# Minibinder design against a Micromonosporaceae carrier domain-containing protein

The target was a carrier domain-containing protein from Micromonosporaceae.

Target sequence: MPRKGYRETTMDILGELAGLLRDVTGEDERWAAAVTPESRLEDDLRLESVEVAALGEALRERYGVDLPAHLAALDLDELVDLTVGDLARLVTA

Starting binder: SSAKEEERAAVEKLYGIVQKLNVLAAKVDAVKDDEGKEEPFKEYGKELEELVKELDEVIATSEMTPAVERLTWAVKKLIFMIKQILIQ

Predicted complex (target, then binder):
Amino acid sequence: MPRKGYRETTMDILGELAGLLRDVTGEDERWAAAVTPESRLEDDLRLESVEVAALGEALRERYGVDLPAHLAALDLDELVDLTVGDLARLVTA
Amino acid sequence: SSAKEEERAAVEKLYGIVQKLNVLAAKVDAVKDDEGKEEPFKEYGKELEELVKELDEVIATSEMTPAVERLTWAVKKLIFMIKQILIQ
């Protein structure tokens, strides 16, 4: 069933996620504009635990996803390498 | 060399801790929506505390190379997330 009224694409979701990431980190628009699907939450964005928790709350509110449950199912390699693109896939699944 | 062996041992311990955290998280998830969750949540909280002690021991006894430090940060985030579920 097509989602009439929604013109969401991967690019639209990325933009929304970059905005949420900006909100939880307190960074500026230039920082957010540099976020890509390959950006790693740990190595590139350097999110702190409280920022990841705040992101989880935002994702639950906007998309209905349970980020803590998702992260808790990842092995260490998946957790360390988690990207913004992975989040985009999570919120569109 | 001894330094590389010590780093590998620390990494292996961190992998083991995450595997235990994944098992714990699965147990938490299985009961989190149940009316009787408070009793198992108390036990799971104790299990989480033991895993925090395991992590603290790895940190205290291992050289914090960049690789080990990066992995401990990831493990701390996972612990934080599980704790958030348990205190809901």

All structures and binding effects described here were computed, not measured in experiments.

## Helix 3 and a site on helix 2

The first candidate, K77L in binder helix 3, was predicted to impair binding relative to its parent, the starting design. Lys77 had formed a salt bridge with target Glu42, hydrogen-bonded to the Leu47 backbone and rested against Glu48, Ser49 and Val52. The mutant could not be placed reliably, so the loss of these polar contacts is only a possible cause.

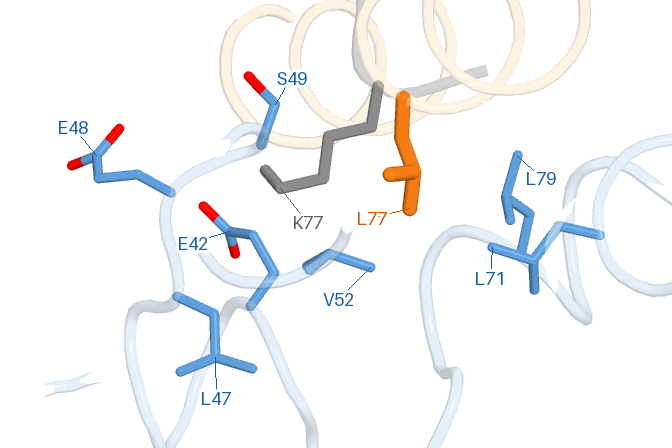
K77L, with the old side chain in gray, the new one in orange, and target residues including Glu42, Leu47 and Val52 in blue. In every panel, a dashed line is a polar contact in that particular model; the text follows the consensus of the predictions, so the two can differ.

M81V, one turn along, was predicted to be strongly deleterious. Met81 had reached target Val52, Ala53, Pro68 and Leu71. Short, branched valine may have been unable to span this hydrophobic patch, although its complex was too uncertain to tell.

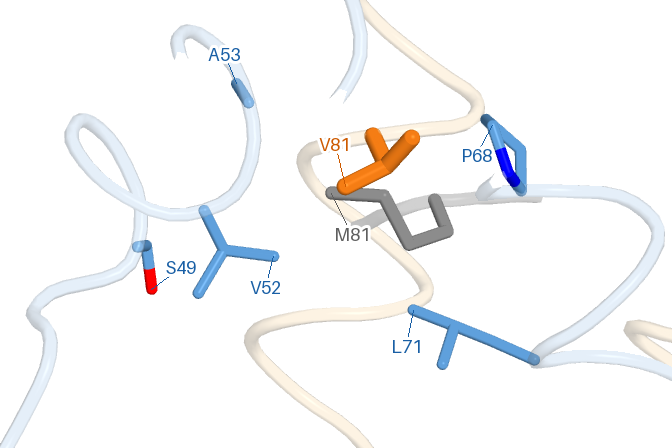
M81V beside target Val52, Ala53, Pro68 and Leu71.

In helix 2, G45D was predicted to be neutral and was not kept. Neither residue made sustained contact with the target. Binder Met81 lost its contact with target Leu71, at no evident cost.

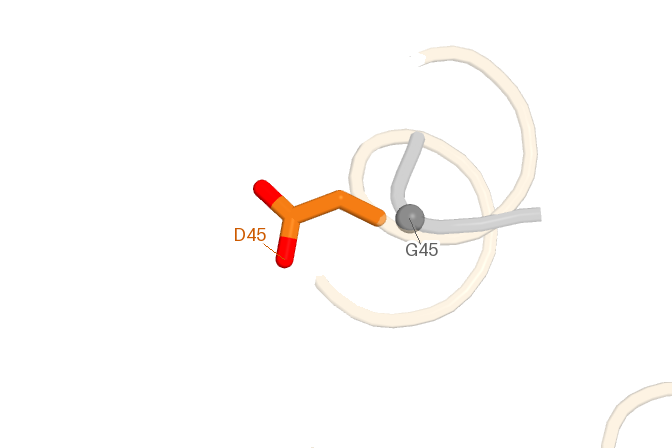
G45D, with no target residue near enough to draw.

L71A in helix 3 was predicted to improve binding, and this candidate became the parent. Leucine and alanine both touched target Leu76, so the contacts did not explain the gain. The smaller side chain may have let the helix sit more comfortably.

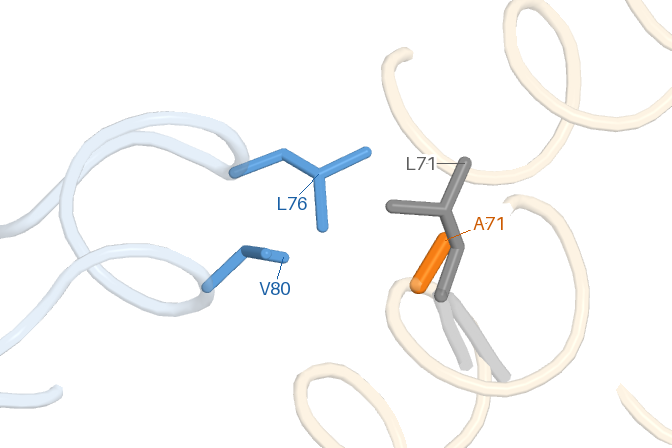
L71A near target Leu76 and Val80.

K77R was predicted to impair binding severely. The parent's Lys77 had bonded to the backbone of target Leu47 and lain along Glu48, Ser49 and Val52, whereas arginine gave no trustworthy binding mode. With the charge preserved, its bulkier guanidinium group was a plausible cause.

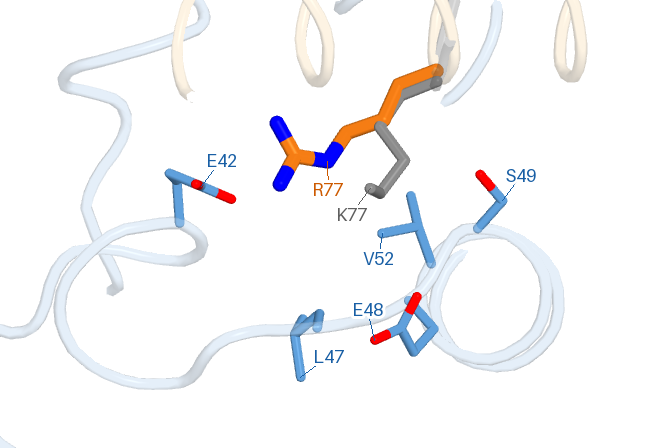
K77R laid onto the parent's pose, with target Glu42, Leu47, Glu48, Ser49 and Val52.

## Helix 1 opposite target Leu76 and Asp77

The helix 1 mutation Y15K was predicted to be strongly beneficial and was carried forward. In the parent, Tyr15 had only leaned on target Leu76. Lysine kept that contact and added a salt bridge to Asp77. Its hydrocarbon stem and charged tip appeared well suited to a hydrophobic residue beside an acidic one.

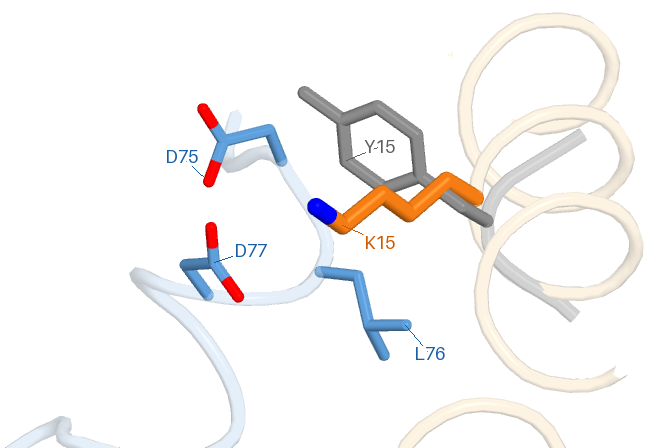
Y15K facing target Asp75, Leu76 and Asp77.

At the same position, K15M was predicted to be deleterious, so lysine stayed. Methionine still met target Leu76 but could not form the Asp77 salt bridge, and a new contact between binder Ala74 and target Leu79 did not compensate. Together with the tyrosine result, this suggested that the charge mattered.

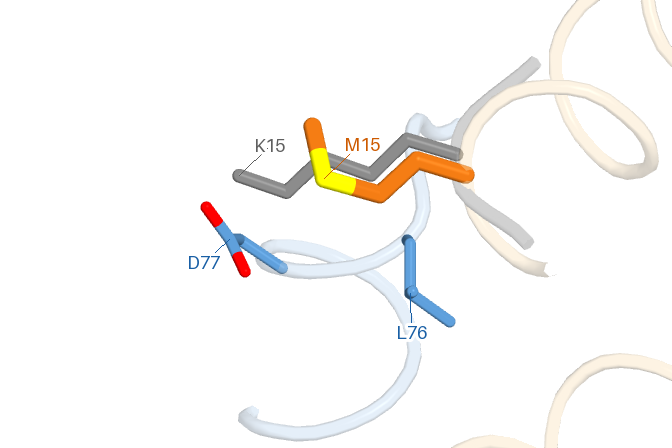
K15M beside target Leu76 and Asp77.

## Helix 3 opposite target Val52

K77L, now on a parent carrying L71A and Y15K, was predicted to improve binding and was retained. Leucine gave up the salt bridge to target Glu42 and the hydrogen bond to the Leu47 backbone, but stayed against Ser49 and Val52. Binder Trp73 took over the Leu47 bond and reached target Leu41, while binder Ala74 gained target Leu79. Binder Asp29 no longer sat near the like-charged target Asp66, although binder Leu78 lost target Ala72.

These rearrangements may have paid for the missing lysine. Since the same mutation had been unfavorable in the starting design, its predicted effect apparently depended on position 15, position 71 or both.

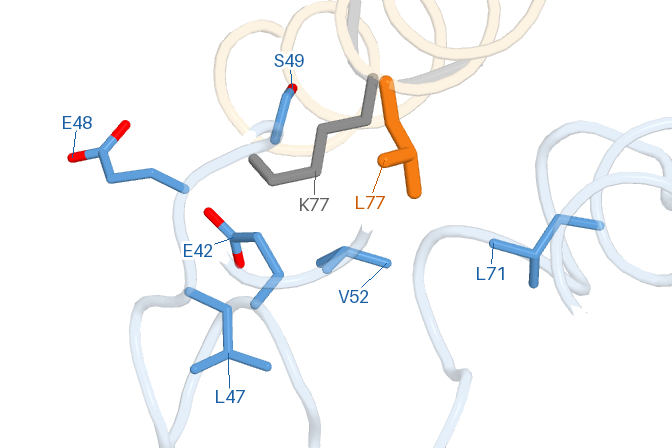
K77L among target Glu42, Leu47, Ser49 and Val52.

M81L was predicted to be beneficial and joined the parent. Like methionine, leucine contacted target Pro68 and Leu71, but it exchanged Val52 for Ala53. Binder Arg70 lost its salt bridge to target Asp43. Leucine may have offered more reach than valine with less flexibility than methionine.

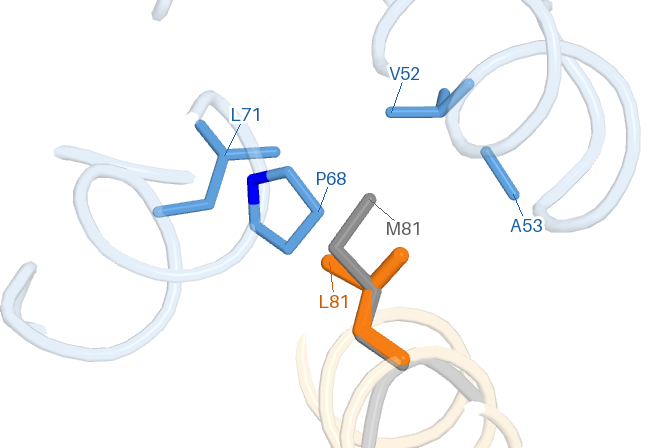
M81L against target Val52, Ala53, Pro68 and Leu71.

## Helices 1 and 3 around target Leu71 to Leu79

For N22M in helix 1, the prediction was a large impairment of binding. Asn22 had hydrogen-bonded to the backbone of target Ala72 and Leu74, whereas methionine merely touched Ala72. Binder Lys15 also lost its bridge to target Asp77, and binder Val18 parted from target Asp75 and Leu76. The amide therefore seemed to hold this stretch of helix in position.

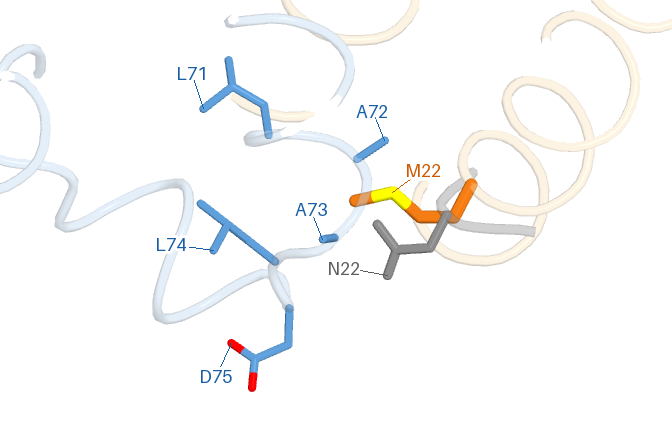
N22M alongside target Leu71 through Asp75.

L81Y in helix 3 was predicted to be highly deleterious. Tyrosine kept leucine's partners and added packing and a backbone hydrogen bond at target Val52. Other contacts appeared elsewhere, though binder Phe80 lost target Ser49. The contacts alone did not account for the decline, but the ring may have been too large for the site.

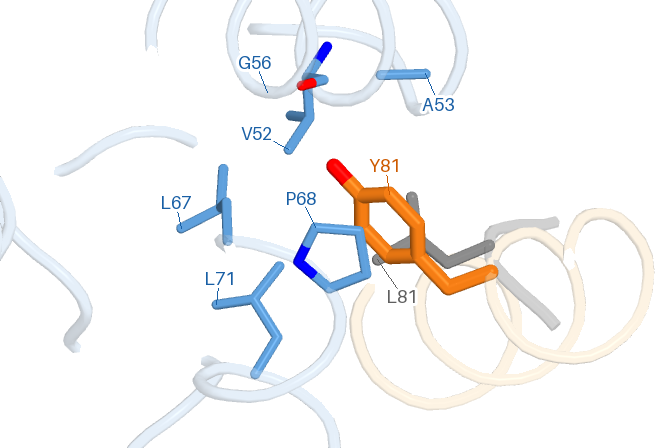
L81Y surrounded by target Val52, Ala53, Gly56, Leu67, Pro68 and Leu71.

The next candidate, L78Y, was predicted to impair binding greatly. Leu78 had nestled against target Ala72 and Leu79, and tyrosine additionally reached target Leu71 and bonded to its backbone. However, binder Asn22 lost its backbone hydrogen bonds and binder Val18 lost target Asp75. The larger side chain probably disturbed helix 1, outweighing new salt bridges from binder Arg70 to target Asp43 and Asp81.

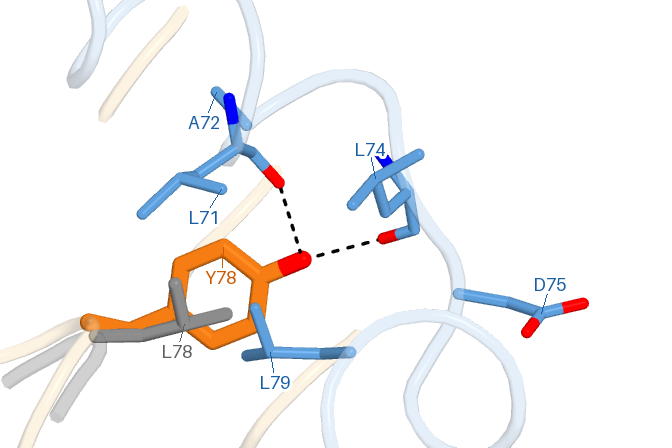
L78Y near target Leu71, Ala72, Leu74 and Leu79.

A74E, also in helix 3, was predicted to be severely deleterious. Ala74 had sat against target Leu79, and no dependable complex emerged with glutamate. A longer, charged side chain was probably hard to accommodate on this nonpolar surface.

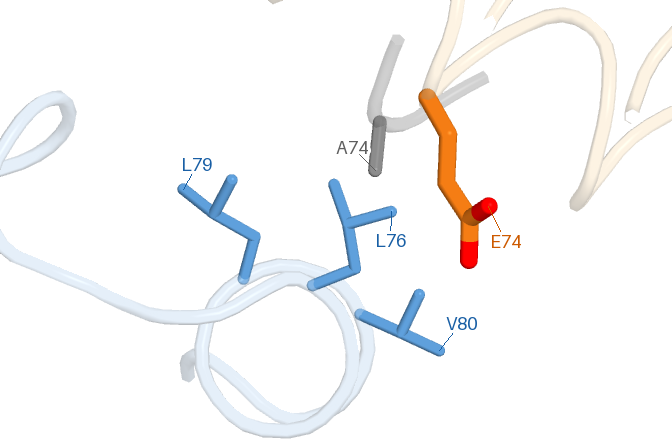
A74E facing target Leu76, Leu79 and Val80.

## Along helix 3 and across to helix 1

F80Y was predicted to leave binding essentially unchanged, and phenylalanine stayed. Either ring covered target Ser49, Val50 and Ala53, and the added hydroxyl found no new partner on the target.

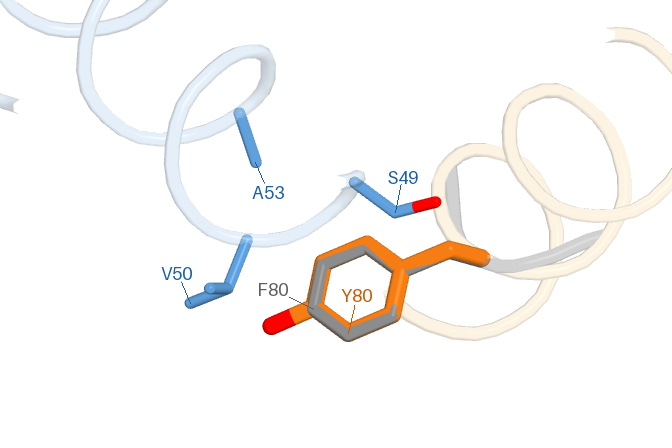
F80Y over target Ser49, Val50 and Ala53.

The reversion A71L was predicted to impair binding sharply. Leucine touched target Leu76 just as alanine had, but helix 1 lost contacts: binder Lys15 with target Asp77, binder Val18 with target Asp75, and binder Asn22 with the target Ala72 backbone. This supported the inference that bulk at position 71 hindered the seating of the binder.

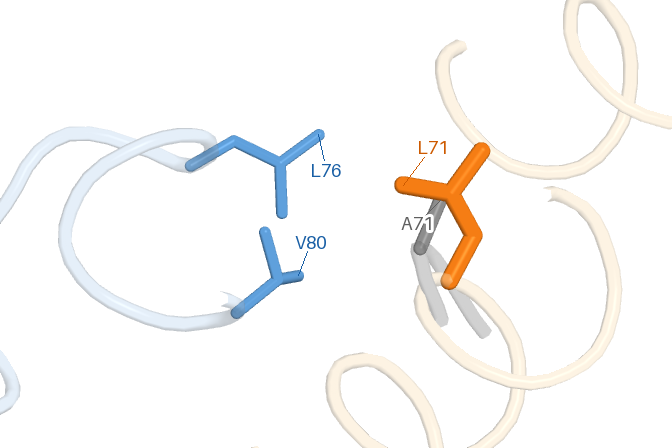
A71L beside target Leu76 and Val80.

K76R was predicted to be neutral and was not adopted. Lysine and arginine each only grazed target Ser49, which probably left little for this conservative exchange to alter.

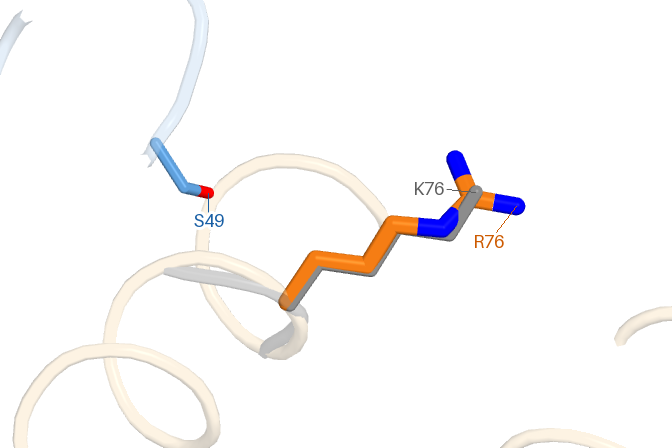
K76R near target Ser49.

With R70K, predicted binding remained about the same, and the parent kept arginine. Both side chains lay against target Glu42 and Val80. Lysine also touched target Asp43 but approached the positively charged Arg40, effects that may have offset each other.

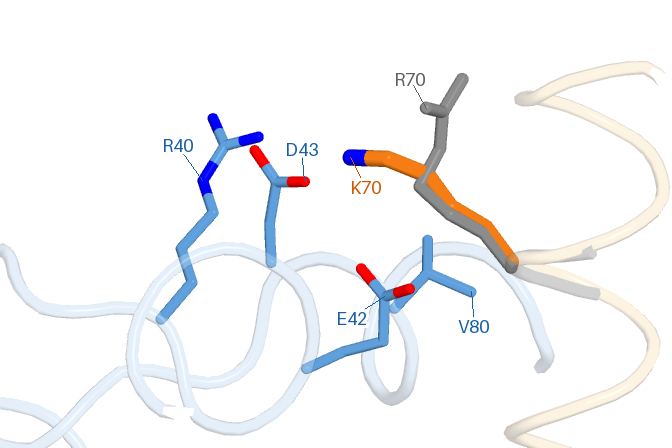
R70K among target Arg40, Glu42, Asp43 and Val80.

In helix 1, A25Y was predicted to be neutral and was not carried forward. Alanine had scarcely reached target Ala72, while tyrosine spread over Pro68, Ala69 and Ala72 and hydrogen-bonded to the Ala69 backbone. Why these added contacts brought no benefit was unclear.

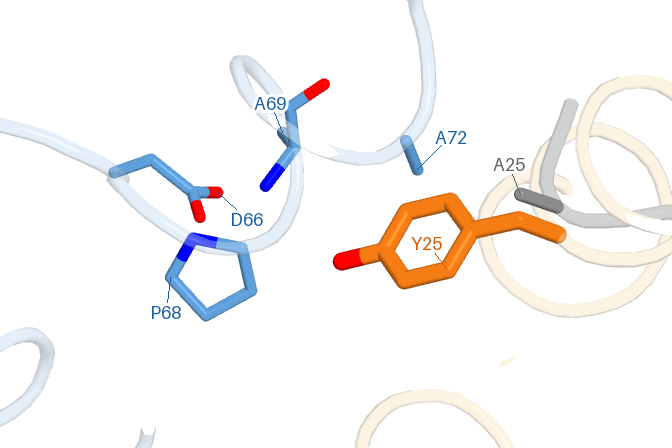
A25Y alongside target Asp66, Pro68, Ala69 and Ala72.

## The whole interface

The best design combined Y15K, L71A, K77L and M81L. It was predicted to bind far better than the starting design, with a confidently modelled interface.

Final binder: SSAKEEERAAVEKLKGIVQKLNVLAAKVDAVKDDEGKEEPFKEYGKELEELVKELDEVIATSEMTPAVERATWAVKLLIFLIKQILIQ

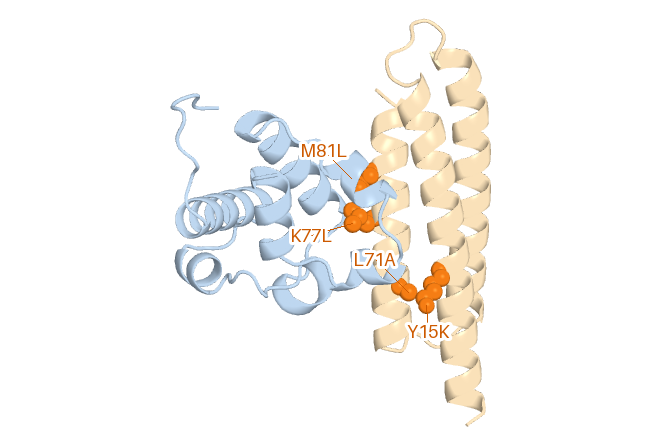
The final complex, with the target in pale blue, the binder in pale orange and side chains that differ from the start as orange spheres.

On binder helix 1, the predictions favor specific polar groups: lysine at 15 to pair with target Asp77, and asparagine at 22 to bond to the backbone of target Ala72 and Leu74. Between them, Val18 rested on target Asp75 and Leu76. Binder Lys32, in a loop, paired with target Asp66, but neither it nor Val18 was varied.

On helix 3, the predictions favor a nonpolar face with side chains of matched size. Alanines at 71 and 74 suited target Leu76 and Leu79. Leucines at 78 and 81 suited the surface formed by target Ala53, Pro68, Leu71, Ala72 and Leu79, and either phenylalanine or tyrosine served at 80. Leucine at 77 was favored only in the background containing Lys15 and Ala71, where binder Trp73 supplied the hydrogen bond to target Leu47.

The predictions argue against leucine at binder position 71, glutamate at 74, arginine at 77, tyrosine at 78 or 81, valine at 81, and removing the charge at 15 or the amide at 22. Above all, they favor a fit that lets helices 1 and 3 sit on the target together, since extra contacts from a larger side chain did not by themselves improve predicted binding.